A phenylalanine on a helix of the target, a VapC family toxin from a type II toxin-antitoxin system, marks the middle of this binding site. Leucines extend a hydrophobic patch to one side of it, and acidic residues cluster on the other.

Target sequence: MITAIDTNILLDILIPDETYLTSSKKILNEYLSKGQLIICELVYAELATQFSDEQELHDFFSDTGIRMMPSNKEVLYRAGKAWKEYVRNRKVALECSNCGKAIPVTCPECKSAVKFRQHIISDFIIGAHALVYAKLLLTRDRGFYKTYFKDLKLAG

Starting minibinder, 64 residues: SMERVLERVKELFDELYRRAGNIEEEAARRLRLILLLVVRAKRYDLRQAEALVRKRVAGAAARA

The predicted pose of the binder on its target:
Amino acid sequence: MITAIDTNILLDILIPDETYLTSSKKILNEYLSKGQLIICELVYAELATQFSDEQELHDFFSDTGIRMMPSNKEVLYRAGKAWKEYVRNRKVALECSNCGKAIPVTCPECKSAVKFRQHIISDFIIGAHALVYAKLLLTRDRGFYKTYFKDLKLAG
Amino acid sequence: SMERVLERVKELFDELYRRAGNIEEEAARRLRLILLLVVRAKRYDLRQAEALVRKRVAGAAARA
């Protein structure tokens, strides 16, 4: 079984994030023992922030068996198409990372609705990469991936 | 048992890290978490787990 990993699962362990450390370590343990774990190049770059030199990063991948698999042109094309759909249908409100429900935010001074974009092209590359190369994605951001990558199986 | 192996990893890591004296605290915490994850996930026995800890702490100390 080939399983892709979103950055947040690994960062929960590496930083660590005390809120999510135990749950992310547990699910990573489970899938580490079930087969090959992969990440895309964007996740690799983000993980590099947690290591003081490249040898430490290399040792991490060597010890865990996690492999970086670069995105091919099909991944990039699919990511771009999903990004276009997001921009076309864009939600300018904050979305709950767990359930995807819009959360309205207002400026405390003028009471205007605060508008912002929660997702960027890198989120779509991670989803498309998992869809093309893996059977499922480990992530805590289930709402996003359910919306834009409906055929992608999720755990986390 | 795996719990006994993990307890020994924690003890050995803390002993070796303290003796090395030149590994930054943040790097040591991260390395310790990685080693515990790997030992549990790979189901290393006691000898394999101790060998891994010694190798990685020595490597971290040499790079520090």

Binder helix 2 lies across the hydrophobic patch, presenting L33, I34, L37, V38 and A41, flanked by R30 and R40. From helix 3, R56 and R63 reach the target's aspartates. All structures and effects here are computed rather than measured, with each effect found by comparing how a structure prediction model rates the interfaces. Each variant is made from, and judged against, the best design so far, called the reference.

## Variant 1: I34M

The mutation I34M is predicted to diminish binding sharply. In the reference, this helix 2 isoleucine rests against target L14 and F60; with methionine, the model cannot place the binder reliably. Both residues are hydrophobic, so the patch probably favors the compact, branched shape of isoleucine over a long, flexible chain.

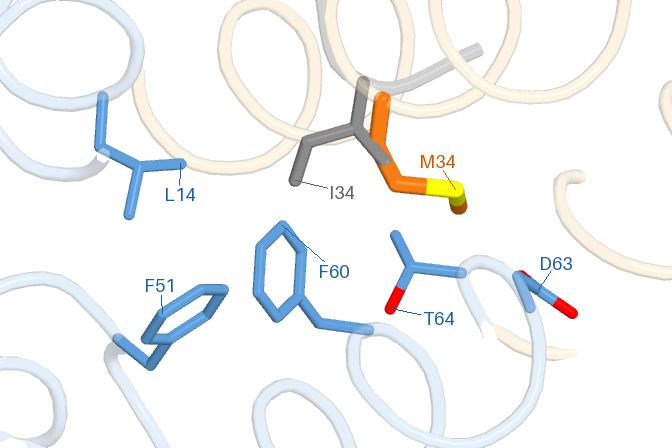
I34M near target L14, F51, F60, D63 and T64, with the old side chain gray, the new one orange and target residues blue. These views use one predicted model apiece and draw its polar contacts as dashes; a bond that most other predictions lack is treated as absent in the text.

## Variant 2: A41M

A41M leaves predicted binding about the same. On helix 2, alanine touches target L32 and hydrogen bonds through its backbone to target N29. Methionine gives up that bond but contacts target L28, N29, L32 and T64. Meanwhile, binder L37 trades target N29 for I13, and binder R30 leaves target L14. Gains and losses may cancel, and the reference keeps alanine.

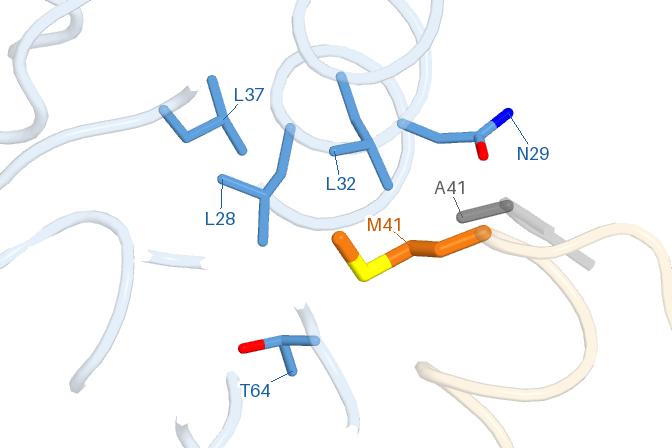
A41M among target L28, N29, L32, L37 and T64.

## Variant 3: R56K

With R56K, on helix 3, the design is far less likely to bind, by the model. Arginine lies along target D59 and forms salt bridges with D59 and D63, whereas the lysine variant has no dependable docking position. The charge is conserved, which suggests that arginine's reach and broad guanidinium group matter.

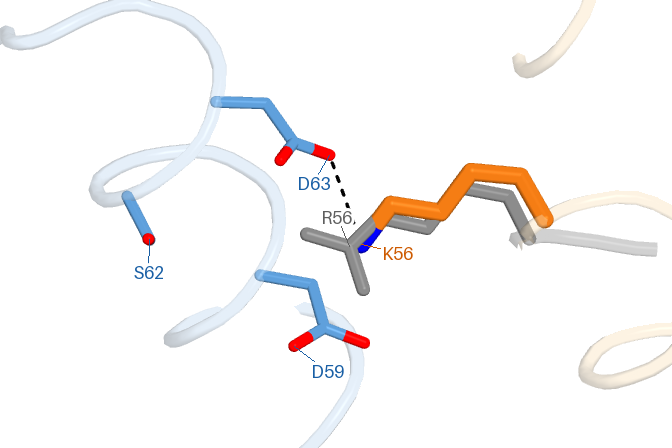
R56K beside target D59, S62 and D63.

## Variant 4: L52Q

L52Q greatly diminishes predicted binding. This helix 3 leucine only grazes target D63, yet with glutamine the modelled complex becomes uncertain. The contacts do not explain so large an effect, although leucine might help hold the binder's own helices together.

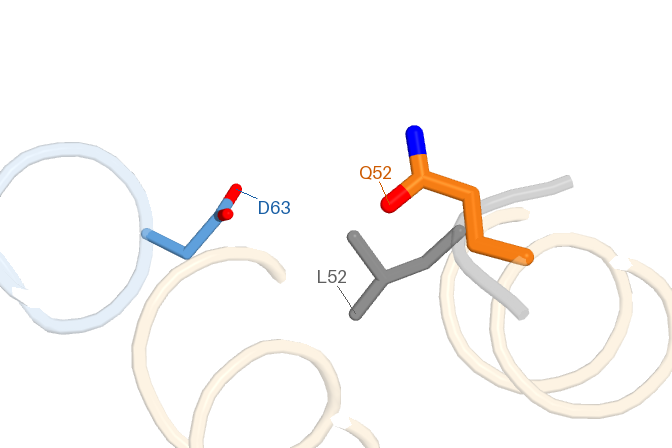
L52Q next to target D63.

## Variant 5: R30V

By the model, R30V makes binding much less likely. From helix 2, the arginine touches target L14, hydrogen bonds to the backbone of target Q50 and pairs with target E56. Valine has no side-chain means of making those polar interactions, a likely reason that no convincing complex emerges.

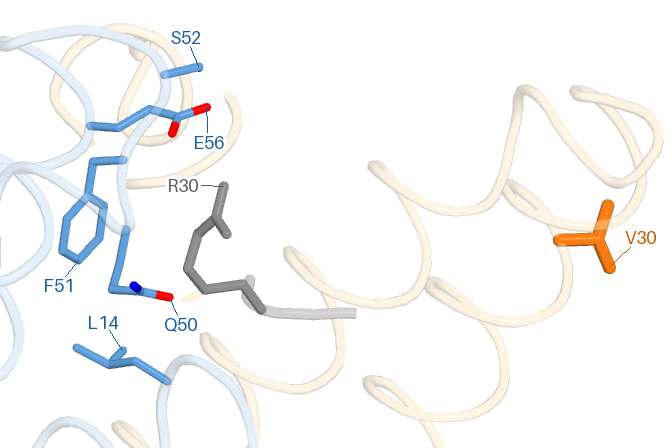
R30V laid onto the reference pose, with target L14, Q50, F51, S52 and E56.

## Variant 6: R30L

R30L is predicted to diminish binding severely. Leucine is longer than valine and could in principle replace arginine's contact with target L14, but the binder's placement is unresolved. Hydrophobic bulk apparently cannot stand in for the polar links to target Q50 and E56.

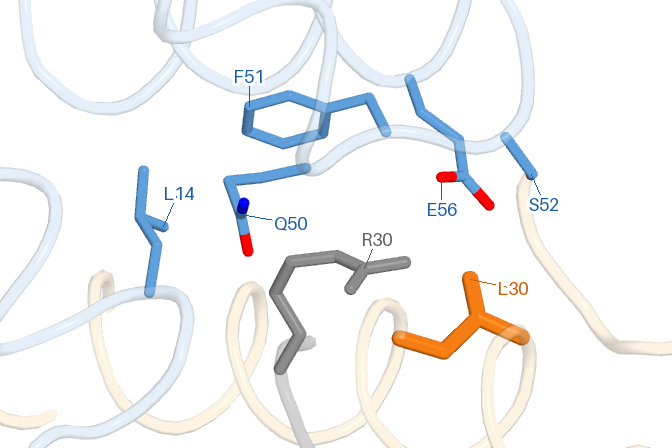
R30L superimposed on the reference pose, near target L14, Q50, F51, S52 and E56.

## Variant 7: A41Y

The A41Y variant is much less likely to bind, by the model. Tyrosine contacts target L32 and T64, but the backbone hydrogen bond to target N29 disappears, as does binder R40's contact with that residue. Since methionine is tolerated without the same bond, the trouble may lie in fitting a wide, rigid ring here.

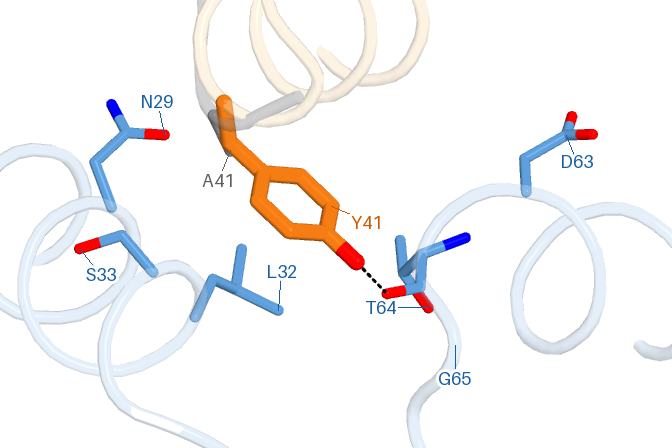
A41Y with target N29, L32, S33, D63, T64 and G65.

## Variant 8: I34L

Predicted binding diminishes steeply with I34L. Isoleucine's fit against target L14 and F60 gives way to a complex too uncertain to interpret. Leucine has the same atoms but branches one carbon farther from the backbone. Taken with I34M, this points to a position that is sensitive to side-chain shape.

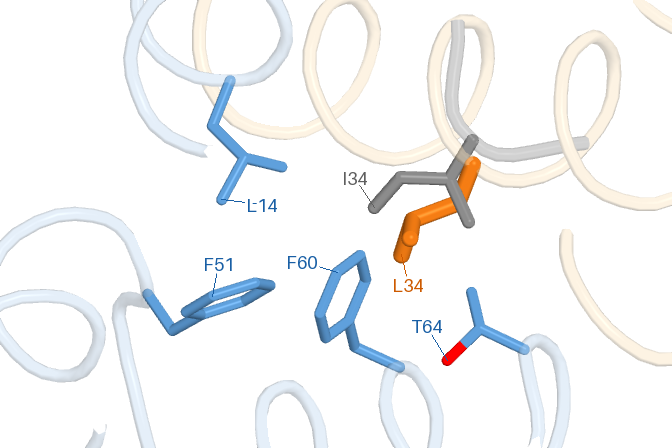
I34L laid onto the reference pose, with target L14, F51, F60 and T64.

## Variant 9: L37F

L37F is predicted to boost binding, and this variant becomes the reference. The helix 2 leucine contacts target L28, N29 and L32. Phenylalanine keeps L28 and N29, leaves L32, and reaches target I13, K25 and T64. Binder R40 and A41 lose their hold on target N29, and A41 also draws away from target L32. The ring's wider coverage of the patch seems to outweigh these losses.

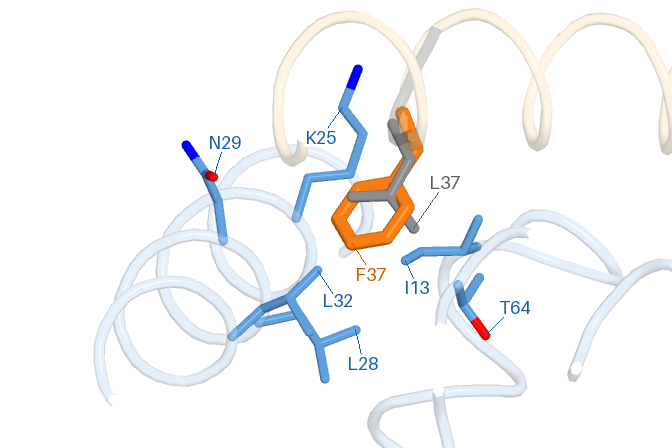
L37F among target I13, K25, L28, N29, L32 and T64.

## Variant 10: A41K

Adding A41K makes the design far less likely to bind, by the model. Alanine now only brushes target N29 and L32, and with lysine the binder finds no reliable seat. A charge may be costly beside the target's leucines, where the similarly long but neutral methionine is tolerated in the starting design.

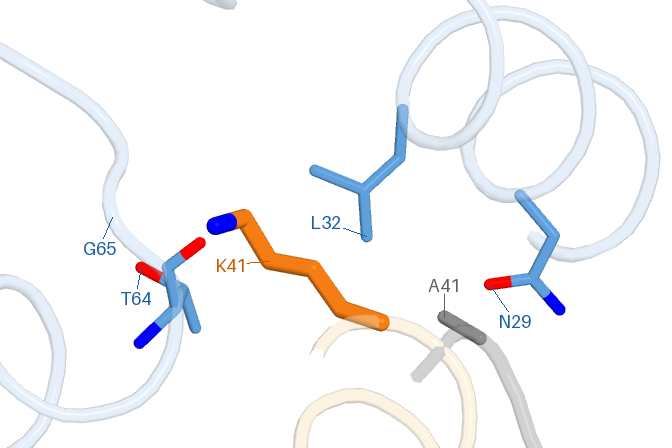
A41K near target N29, L32, T64 and G65.

## Variant 11: R40E

R40E makes binding more likely, by the model, and is carried forward with L37F. Both arginine and glutamate at this helix 2 position merely skim target N29, so direct contacts do not explain the gain. One possibility is that a negative charge better suits the neighborhood of target K25, although this variant shows no steady salt bridge to it.

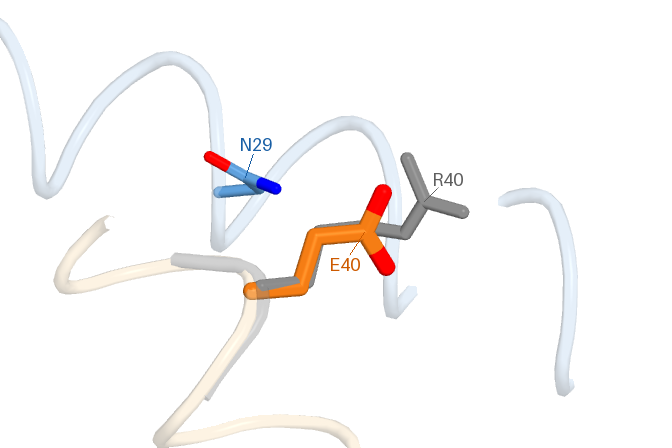
R40E beside target N29.

## Variant 12: R29P

R29P is predicted to diminish binding. The arginine makes only glancing contact with target I15 and P16, and proline makes none that persists. Binder E40 gains a salt bridge to target K25, while binder V38 loses target T64. Proline lacks a backbone amide hydrogen and may distort helix 2 right beside binder R30.

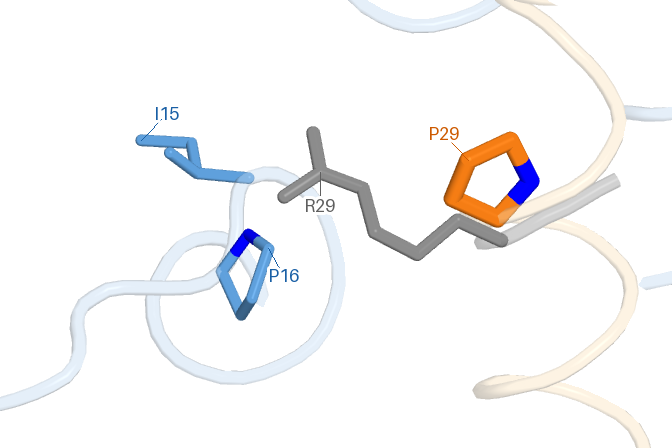
R29P near target I15 and P16.

## Variant 13: V38N

The model rates the V38N variant far less likely to bind. Valine, on helix 2, sits against target D63 and T64; asparagine leaves the binding mode undefined. Although those neighbors are polar, valine probably fits against their carbon atoms, where an amide could shed water without finding good hydrogen bonds.

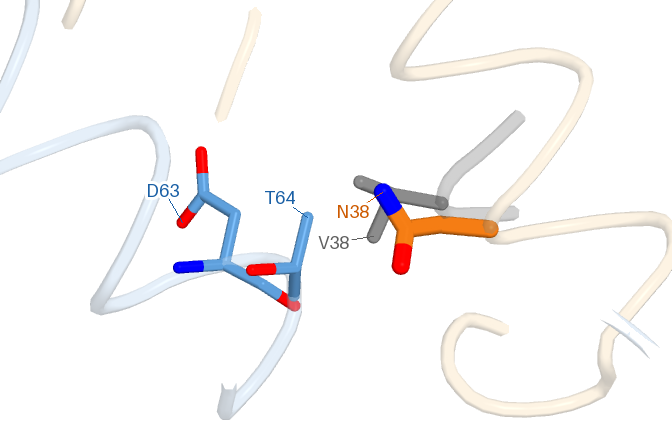
V38N overlaid on the reference pose, with target D63 and T64.

## Variant 14: R30G

R30G strongly diminishes predicted binding. In the current reference, arginine contacts target F51 and keeps its links to the Q50 backbone and E56. Glycine retains none of these. Binder V38 and K42 also lose target T64, and binder R63 loses its salt bridge to target D59, though binder E40 gains one to target K25. Such scattered losses suggest that the arginine helps position the whole binder.

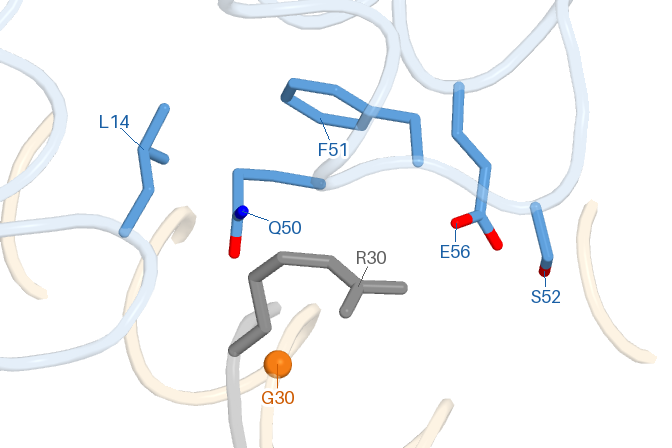
R30G with target L14, Q50, F51, S52 and E56.

## Variant 15: R30E

With R30E, binding is much less likely, by the model. The mutation puts a negative charge where arginine pairs with target E56 and hydrogen bonds to the Q50 backbone, and no trustworthy arrangement results. Repulsion may contribute, but the neutral replacements imply that losing arginine is damaging enough.

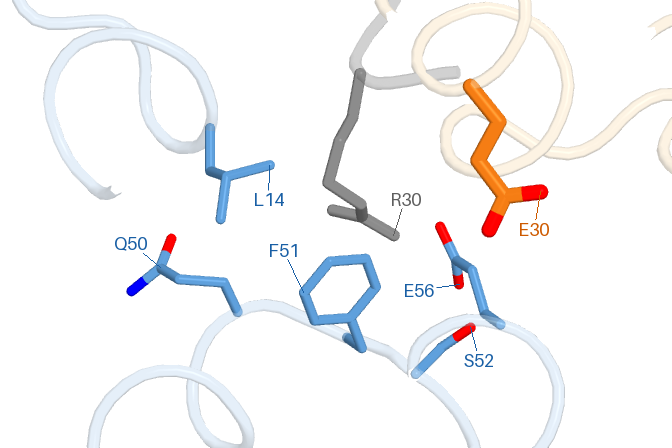
R30E laid onto the reference pose, near target L14, Q50, F51, S52 and E56.

## Variant 16: R56K

On the reference carrying L37F and R40E, R56K is predicted to diminish binding greatly. Lysine keeps the salt bridge to target D63 but loses both the packing and the charge pairing with target D59. A new bridge from binder E40 to target K25 does not compensate. Lysine appears to cover the aspartate pair less well than arginine.

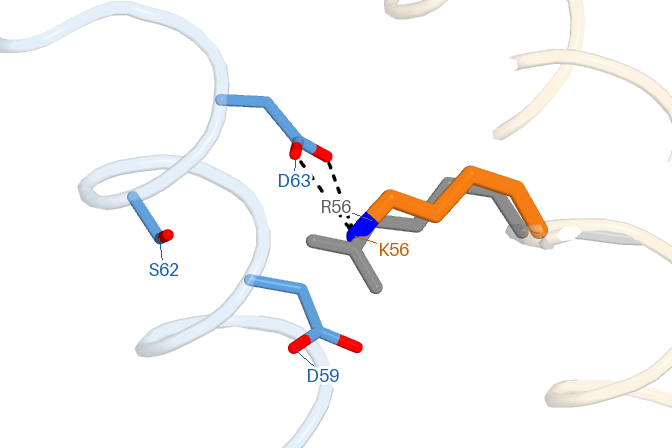
R56K facing target D59, S62 and D63.

## Variant 17: R4E

The R4E variant is about as likely to bind as the reference, by the model, and is not kept. Neither residue at this helix 1 position has a lasting contact with the target. The result hints that the benefit of R40E is local, since the same charge reversal here has little effect.

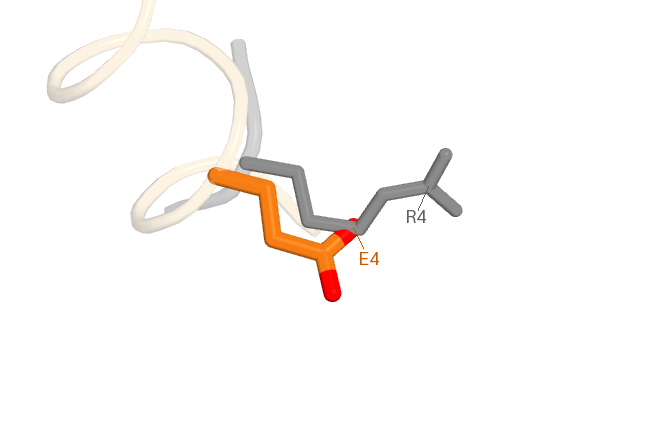
R4E, with no target residue close enough to be drawn.

## Variant 18: L33S

L33S boosts predicted binding and joins L37F and R40E in the reference. The helix 2 leucine leans on target P16. Serine preserves that contact and adds a hydrogen bond to the backbone of target I13, while binder V38 loses target T64. The gain plausibly comes from a small hydroxyl-bearing side chain satisfying a backbone group at the rim of the hydrophobic patch.

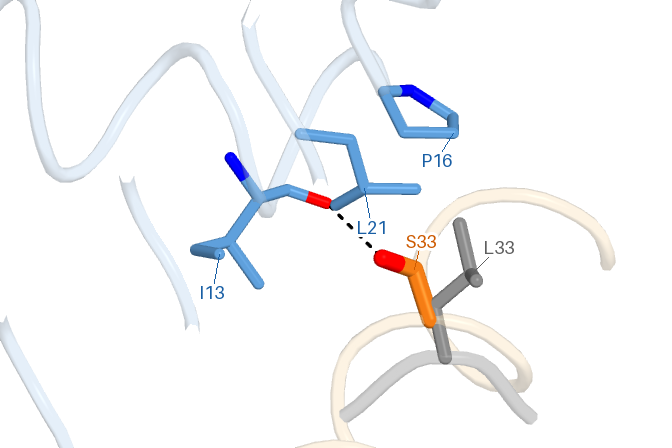
L33S near target I13, P16 and L21.

## Variant 19: R56K

With L33S now in the reference, R56K makes the design less likely to bind, by the model, though less drastically than before. Lysine forms salt bridges with both target D59 and D63, but lacks arginine's packing against D59. That close fit may be part of arginine's advantage, and the reference retains R56.

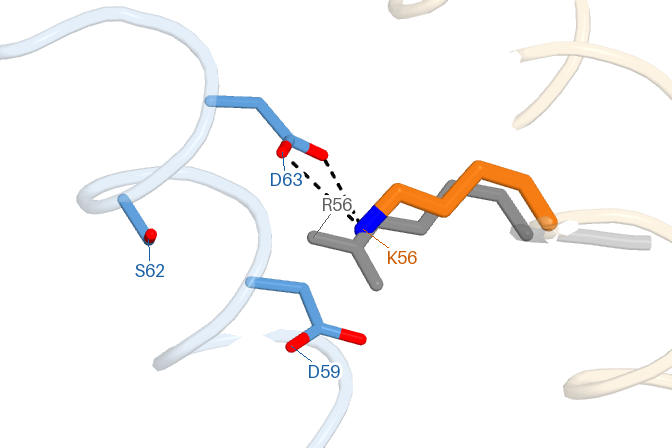
R56K alongside target D59, S62 and D63.

## What the target wants

The best design combines L33S, L37F and R40E. By the model, it is far more likely to bind than the start, and its interface is predicted with confidence.

Final sequence: SMERVLERVKELFDELYRRAGNIEEEAARRLRSILLFVVEAKRYDLRQAEALVRKRVAGAAARA

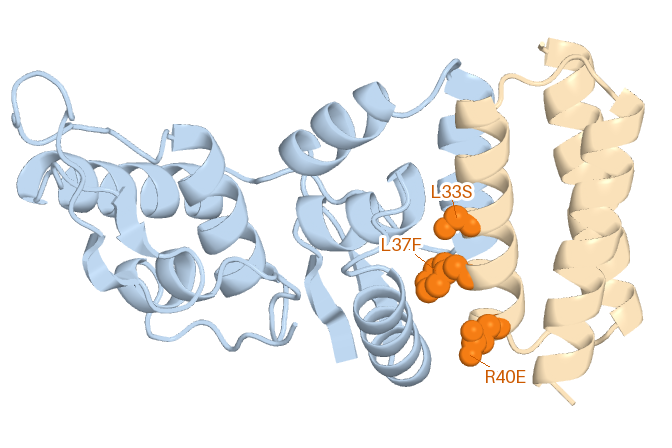
The final complex, with the target pale blue, the binder pale orange and side chains that differ from the start as orange spheres.

The predictions favor a closely fitted hydrophobic center on binder helix 2. Isoleucine at position 34 meets target L14, F51 and F60, phenylalanine at 37 lies against target K25, L28 and T64, and valine at 38 rests on target D63. At the edges, they favor serine at 33, bonded to the backbone of target I13, and glutamate at 40, for reasons the contacts leave open.

Toward the acidic side, the preference is for arginine. Binder R30 joins target E56 and the Q50 backbone, and binder R56 spans target D59 and D63. Binder R63 pairs with target D53 and D59, and binder K42 touches target T64, though no variant tests either position.

The predictions argue against replacing binder R30, putting proline at 29, adding tyrosine or lysine at 41, or introducing polar amides at 38 or 52. They also disfavor swaps that look conservative, namely leucine or methionine at 34 and lysine at 56, where the shape of the side chain appears to matter along with its hydrophobicity or charge.